Client: How does a small protein grip a surface where greasy aromatic rings lie among charged side chains? My target is a bacterial PUA domain-containing protein, and I have a 78-residue minibinder.

Target sequence: MMSIRLKSKRDKSVLRRHPWVFSGAISSCEGELAPGETVDVYSADGEWLAAGAFSPDSQIRARIWTWERGAVIDAGFMASVVDQAVSAREGASRLQATTAVRLVNGESDGLPGVIVDRYADTLVCQFLSAGAERWKRELVVALRERVQCSCVFERSDTDARRKEGLPPSAMPST

Starting binder: GLSEVEAFELADAKAATAENMTPKEVKKMYKKMKKAAKKQGDKELFMYFYDRFFTAAEDMDGYEDLVLEVLDDDDDDD

This is the structural model for those sequences.
């Protein structure tokens, strides 16, 4: 069980569904908190607020996956959120018009640190947070199952990864 | 389409300028961009810019207090 507890008066942004928990807002941590692993976020009064990905080397110490109690952050969660992001673009008719479209837009789609652009039959991905890196394999599987594509590339922004404490990474996938 | 991805890429370049800003400049730019996004209705582009902008500024002194202050002030600026 991994959790963080917020300081009094430092939970306003989480209550407004802002996806970031800053290191200065945290009063205590419990459990073995490893990079990218899921943590439960609690108010100062002990009320569960959210589940997020832990980022030990960033002042953005946790990036929230969900504010829905009972959700389990696993491969099924990743597949579900990928499906929702792609479906939103299909509903907006964005996938019909061009050879280049953004299918996943990070926090806006409930996938902090994950950016997916489609160029014709190729997906170009960025994994910019510890959580995105931790779930990268599951996300690529979900994308390949949901979106017809011939290959998936990683071309992650090096500066963003450095600020997150991640090594430079490129993961060619077939 | 293609112009959509280019808009996000342009937002990336603009957001990266935060790396060299003071806390006062960061606060001012955020407020300017929020007003522009509200006026234009580009909510998705603004949320992306906001994420990249504050990520680029992460190393500045007083960053955490600035971000919390900015979020707390948002309701009062309307």
């Amino acid at each position: 069980m991994m959790s963080i507890r917020l300081k009094s008066k430092r939970d306003k942004s989480v209550l407004r569904r802002h996806p970031w928990v800053f290191s200065g807002a945290i009063s205590s941590c419990e459990g073995e908190l490893a990079p990218g692993e899921t943590v439960d976020v609690y108010s100062a009064d002990g009320e569960w607020l959210a589940a997020g990905a832990f980022s030990p080397d960033s002042q953005i110490r946790a990036r929230i996956w969900t504010w829905e109690r009972g959700a389990v952050i696993d491969a099924g969660f990743m597949a579900s959120v990928v499906d929702q992001a792609v479906s939103a673009r299909e509903g907006a008719s964005r996938l019909q018009a061009t050879t280049a479209v953004r299918l996943v837009n990070g926090e806006s789609d409930g996938l902090p640190g994950v950016i997916v652009d489609r160029y014709a039959d190729t997906l170009v991905c960025q994994f910019l947070s510890a959580g995105a890196e931790r779930w990268k394999r599951e996300l690529v599987v979900a994308l390949r199952e949901r979106v017809q594509c011939s290959c998936v590339f990683e071309r992650s922004d090096t500066d963003a990864r450095r600020k997150e404490g991640l090594p430079p990474s490129a993961m060619p996938s077939t | 389409g293609l112009s959509e991805v280019e808009a996000f890429e342009l937002a990336d370049a603009k957001a990266a300028t935060a790396e060299n800003m003071t806390p006062k400049e960061v606060k001012k730019m955020y407020k300017k961009m929020k007003k522009a996004a509200k006026k234009q209705g580009d909510k998705e582009l603004f949320m992306y810019f906001y994420d990249r902008f504050f990520t680029a500024a992460e190393d500045m002194d007083g960053y955490e207090d600035l971000v919390l202050e900015v979020l707390d002030d948002d309701d009062d600026d309307d």

Consultant: It has to cover the rings without stranding charges away from water or a partner. The structures and binding effects we discuss are all computed, and none is measured. Each mutant is compared with the template, the best design so far.

Client: What happens with leucine 2 to aspartate and aspartate 59 to glutamate, both in binder loops?

Consultant: Predicted affinity is lower. Binder Leu2 has no lasting contact and Asp59 only grazes target Lys163, yet the mutant cannot be placed reliably on the target. Such sparse contacts don't explain the loss.

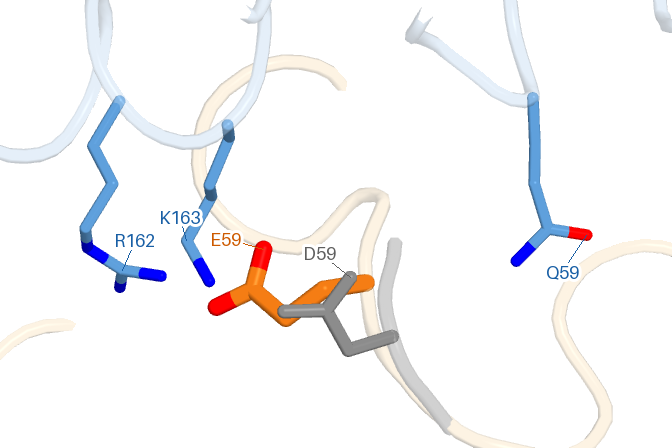
Aspartate 59 to glutamate with target Gln59, Arg162 and Lys163, showing the old side chain in gray, the new in orange and target residues in blue. Only one of the repeated predictions is pictured each time, with dashes for its possible hydrogen bonds; some don't hold up in repeat predictions, and the text doesn't count them.

Client: And glutamate 19 to tyrosine, in the binder's first helix?

Consultant: This mutant is less likely to bind, by the model. Glu19 sits near target Asp159, so removing its negative charge might seem helpful, but with tyrosine the binding arrangement becomes uncertain. The bulky ring may suit this charged neighborhood poorly.

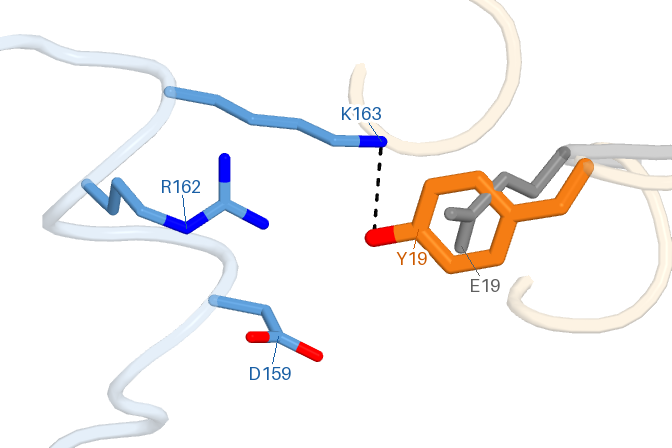
Glutamate 19 to tyrosine, with target Asp159, Arg162 and Lys163.

Client: What about tyrosine 63 to tryptophan with leucine 68 to glutamate, in the fourth helix?

Consultant: Predicted affinity is higher, and this becomes the template. Binder Tyr63 rests against target Phe22 and Gln59; the larger tryptophan keeps both and reaches Ile60. Leu68 only brushes target Arg10 and Phe22, whereas glutamate forms a salt bridge with the arginine and lays its carbon chain against the ring. Binder Glu58 loses some packing with target Ser58 and Gln59. Both replacements look useful, but their effects can't be separated.

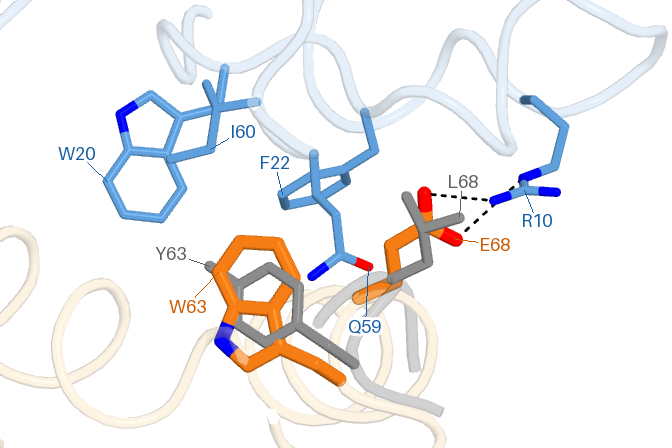
Tyrosine 63 to tryptophan and leucine 68 to glutamate, with target Arg10, Trp20, Phe22, Gln59 and Ile60.

Client: Further along that helix, how does aspartate 74 to proline fare?

Consultant: The model makes it far less likely to bind. Asp74 has no persistent partner on the target, yet the mutant has no dependable placement. Proline lacks a backbone amide hydrogen and may distort the helix beside binder Asp75, which pairs with target Arg16.

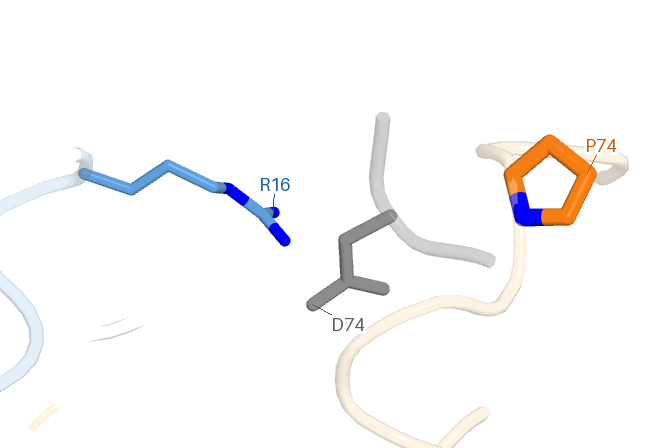
Aspartate 74 to proline, with target Arg16.

Client: Suppose I change glutamate 68 to arginine.

Consultant: Predicted affinity falls sharply, and no clear binding mode remains. Binder Glu68 pairs with target Arg10 and touches Phe22. Arginine would put a positive charge beside another, probably turning attraction into repulsion.

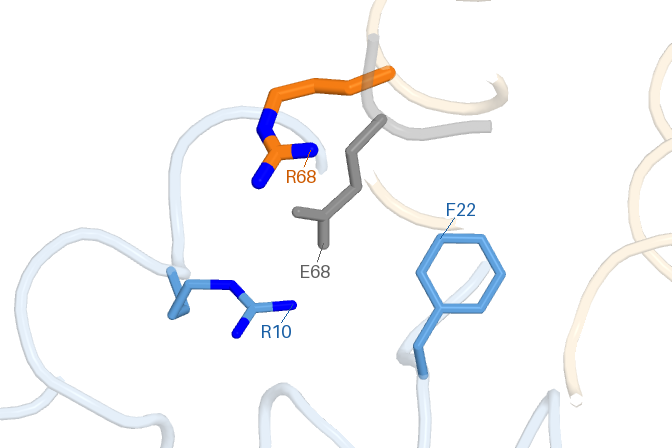
Glutamate 68 to arginine, with target Arg10 and Phe22.

Client: How about glutamate 44 to phenylalanine and aspartate 51 to glutamine in the third helix, plus tryptophan 63 to asparagine?

Consultant: That mutant is much less likely to bind, by the model. In the template, Glu44 forms salt bridges with target Arg89 and Arg94, Asp51 pairs with target Arg63, and Trp63 covers target Phe22 and Ile60. The mutant removes both acids and the large ring, and its position becomes uncertain. No single replacement can be blamed.

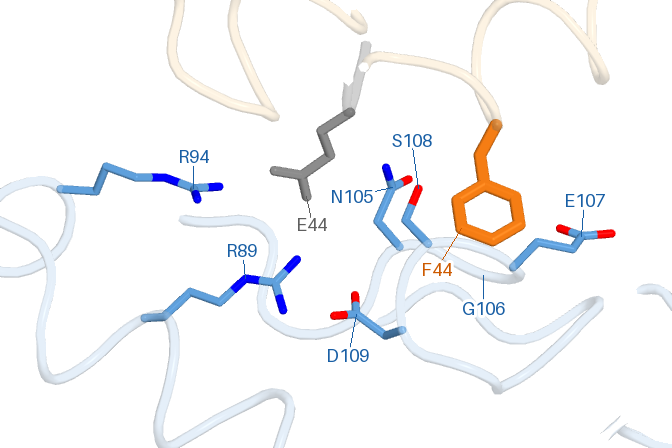
Glutamate 44 to phenylalanine, with target Arg89, Arg94, Asn105 and Asp109.

Client: And glutamate 68 to glutamine with leucine 71 to tryptophan?

Consultant: Predicted affinity is much lower, without a trustworthy arrangement of the complex. Glutamine lacks the charge that pairs binder Glu68 with target Arg10, and tryptophan may be too large where Leu71 meets target His18. Either could be responsible.

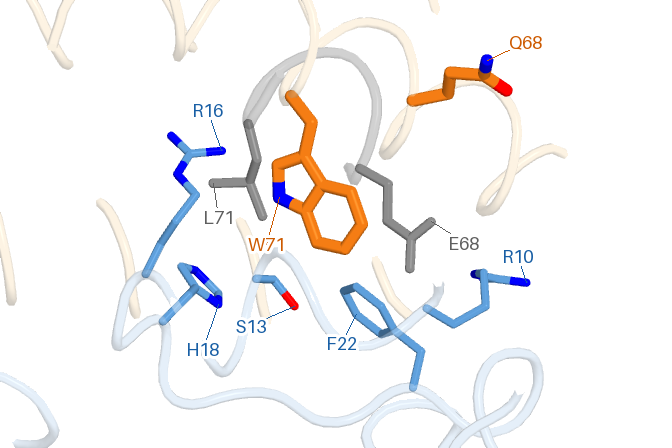
Glutamate 68 to glutamine and leucine 71 to tryptophan, with target Arg10, Arg16, His18 and Phe22.

Client: What does valine 67 to isoleucine do?

Consultant: It leaves the binder far less likely to bind, by the model. Val67 sits against target Phe22, and with just one more carbon the binder finds no definite position. The fit against that ring may be too close for extra bulk.

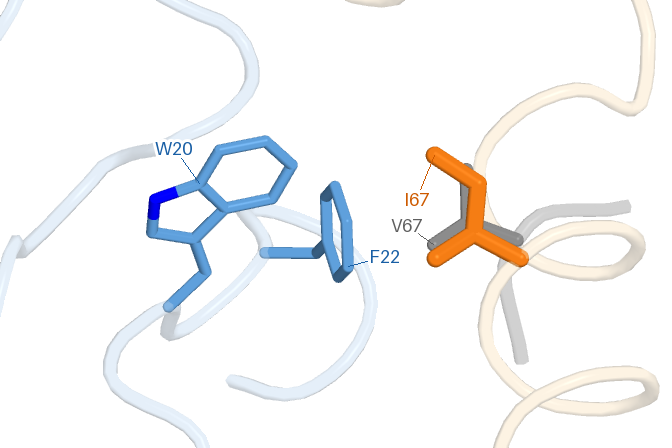
Valine 67 to isoleucine, with target Trp20 and Phe22.

Client: What of phenylalanine 54 to methionine with aspartate 74 to glutamate?

Consultant: There is a large drop in predicted affinity, and the placement is unreliable. Binder Phe54 lies against target Trp20, where flexible methionine may be a poor substitute for a flat ring. Asp74 has no regular contact, but changing it could still contribute.

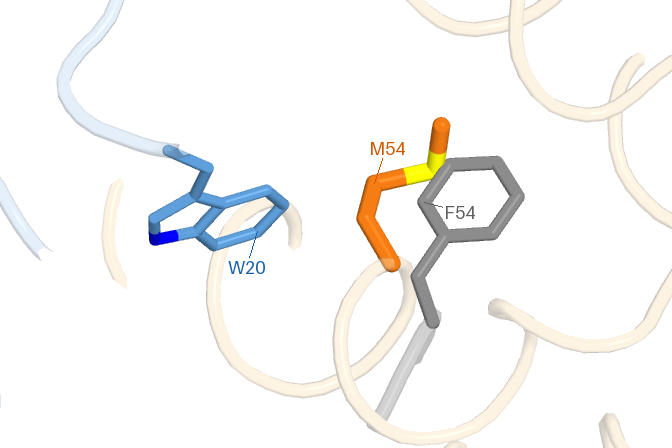
Phenylalanine 54 to methionine, with target Trp20.

Client: Next door in the third helix, what about threonine 55 to valine?

Consultant: By the model, binding is far less likely, with no well-defined complex. Thr55 makes a backbone hydrogen bond to target Lys163, which valine could also make, so that contact doesn't explain it. The lost hydroxyl may matter, since in the starting design Thr55 hydrogen-bonds to target Arg63.

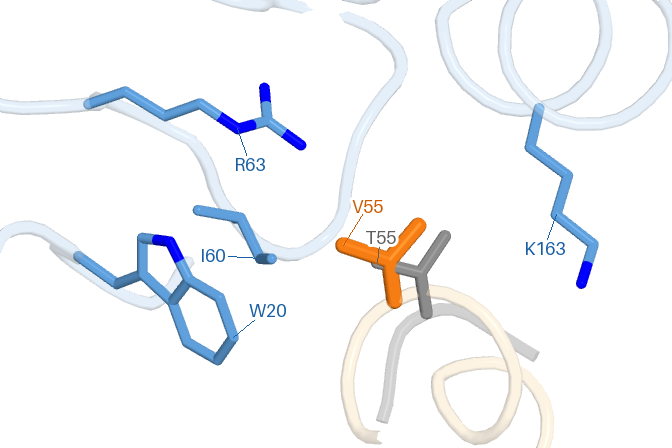
Threonine 55 to valine, with target Trp20, Ile60, Arg63 and Lys163.

Client: And aspartate 51 to threonine?

Consultant: Predicted affinity is much higher, making this the new template. Binder Asp51 touches target Trp20 and pairs with Arg63, but also sits near the negative Glu107. Threonine gives up the salt bridge and nestles against both Trp20 and Glu107. Relieving the repulsion, and taking a charge off the ring's surface, probably outweighs the lost pair.

Elsewhere, binder Val5 gains contact with target Tyr119 and binder Asp72 pairs with target Arg16, while binder Tyr50 loosens from target His18 and Trp20.

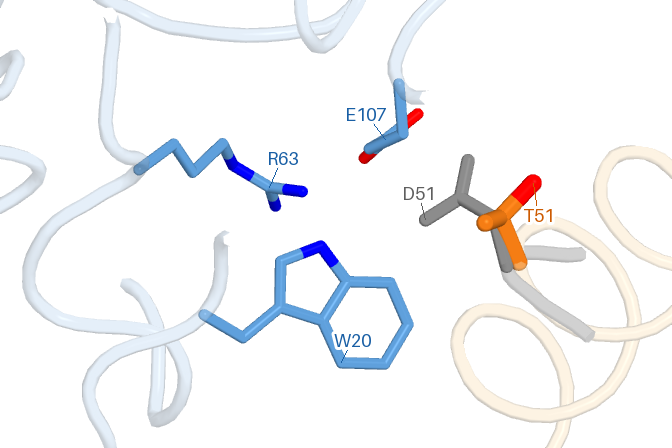
Aspartate 51 to threonine, with target Trp20, Arg63 and Glu107.

Client: How does glutamate 58 to isoleucine fare, in the same helix?

Consultant: This mutant is much less likely to bind, by the model. Binder Glu58 hydrogen-bonds to target Ser58 and Gln59. Isoleucine loses those bonds and only skims target Lys163, and binder Thr55 loses its backbone bond to that lysine. In this setting, polar contacts appear to be surrendered for little packing in return.

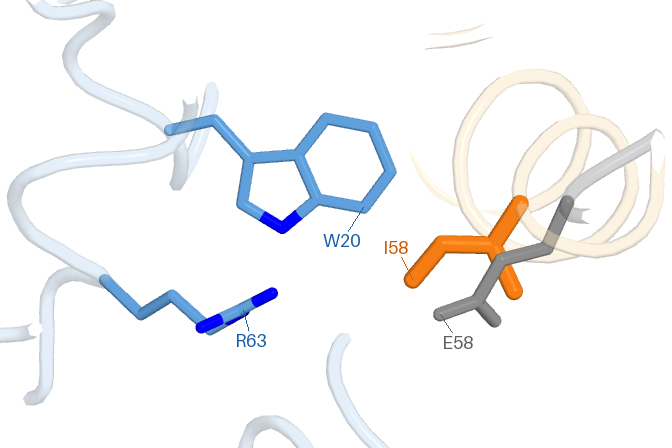
Glutamate 58 to isoleucine, with target Trp20 and Arg63.

Client: What about phenylalanine 8 to aspartate, in the first helix, with glutamate 68 to glutamine?

Consultant: Predicted affinity drops steeply, and where the binder sits becomes unclear. Phe8 rests on target Arg102 and Asn105, a broad contact that little aspartate is unlikely to reproduce. Glutamine again removes the charge facing target Arg10. Both mutants carrying it fare badly, but each has another replacement too.

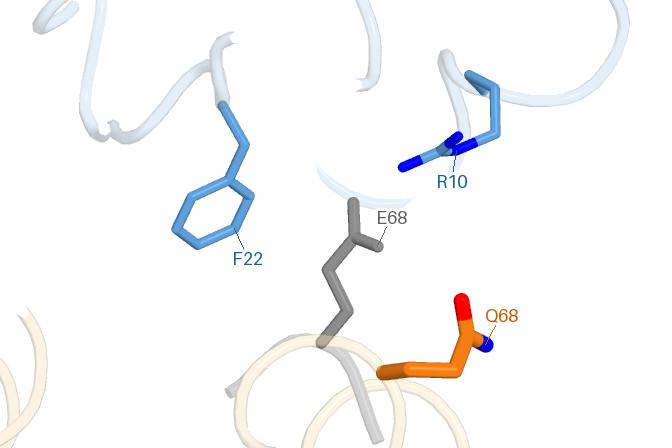
Glutamate 68 to glutamine, with target Arg10 and Phe22.

Client: Suppose I combine glutamate 44 to aspartate, tyrosine 50 to phenylalanine and glutamate 58 to isoleucine.

Consultant: The combination is more likely to bind, by the model, and becomes the template. Binder Asp44 keeps the salt bridge to target Arg89 and the backbone bond to Asn105; it loses Arg94 but also escapes the like charge of target Asp109. Binder Phe50 presses against target His18 and Trp20, which tyrosine only grazed.

Binder Ile58 now lies against target Gln59, Ile60 and Lys163, with a backbone bond to Gln59, and binder Trp63 reaches target Trp20. Since the isoleucine is harmful alone, its effect seems to depend on its companions, though no one replacement can take the credit.

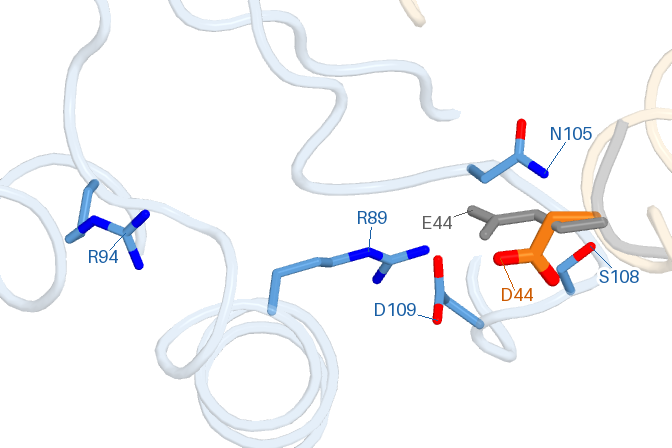
Glutamate 44 to aspartate, with target Arg89, Arg94, Asn105 and Asp109.

Client: And methionine 47 to lysine, valine 67 to alanine and leucine 71 to isoleucine?

Consultant: Predicted affinity is far lower, with no settled binding mode. Binder Met47 touches target Pro19 and Glu107, Val67 meets target Phe22, and Leu71 meets target His18. Adding a charge, shrinking a side chain and moving a branch could each disturb that packing, and their effects are entangled.

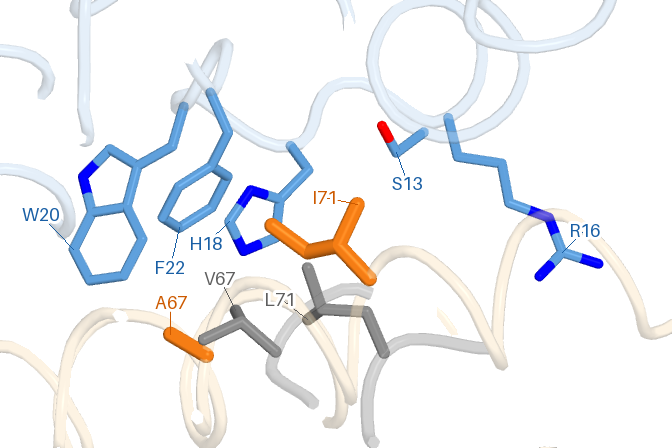
Valine 67 to alanine and leucine 71 to isoleucine, with target Arg16, His18, Trp20 and Phe22.

Client: What happens with lysine 43 to aspartate and aspartate 72 to glutamate?

Consultant: The model rates this mutant much less likely to bind. Binder position 43 has no lasting contact either way. Asp72 pairs with target Lys12 in the template, but the longer glutamate finds no stable partner, and binder Asp44 loses its bridge to target Arg89. Those losses may explain the decline, though neither replacement is tested alone.

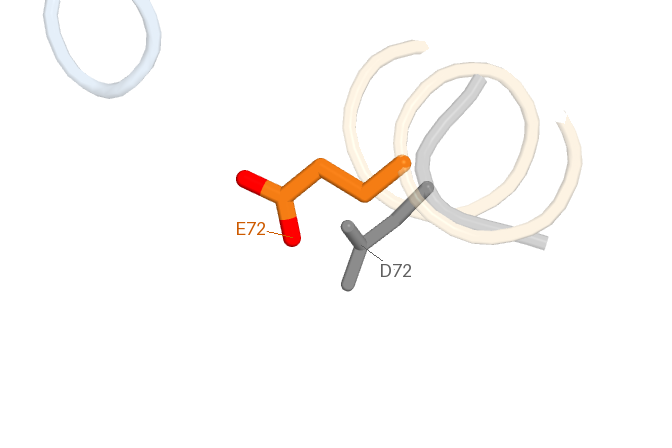
Aspartate 72 to glutamate in the binder.

Client: Which design comes out best overall?

Consultant: The template carrying Asp44, Phe50, Thr51, Ile58, Trp63 and Glu68. Its predicted affinity is much higher than the starting design's, and its interface is modelled with confidence.

Final binder: GLSEVEAFELADAKAATAENMTPKEVKKMYKKMKKAAKKQGDKDLFMYFFTRFFTAAIDMDGWEDLVEEVLDDDDDDD

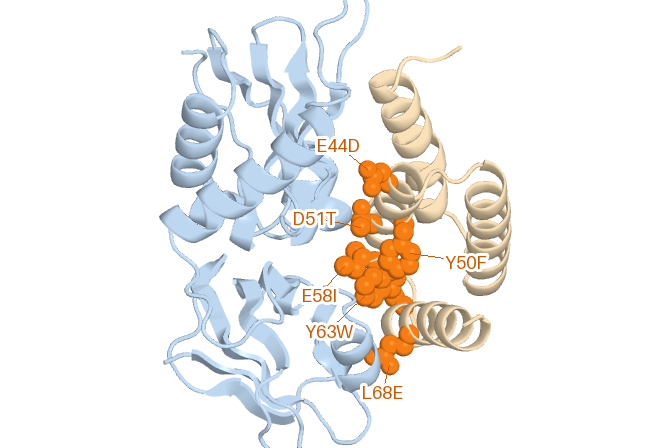
The final complex, with the target in pale blue, the binder in pale orange and side chains that differ from the start as orange spheres.

Client: So what does this target want from a binder?

Consultant: The predictions favor a closely fitted nonpolar center over target His18, Trp20, Phe22 and Ile60. The binder supplies rings at 50, 54 and 63, valine at 67 and leucine at 71, with small, uncharged threonine at 51 beside target Glu107. Isoleucine at 58 is favored only in company with Asp44 and Phe50. Binder Val5, Phe8 and Tyr48 cover a second patch around target Val101, Arg102 and Ile115.

Around the edge, the predictions favor acids facing positive charges: binder Asp44, Glu68, Asp72 and Asp75 opposite target Arg89, Arg10, Lys12 and Arg16, respectively, and binder Glu19 by target Lys163. They argue against a positive charge at binder position 68, an acid at 51, proline at 74, tyrosine at 19, extra bulk at 67 and losing the hydroxyl at 55.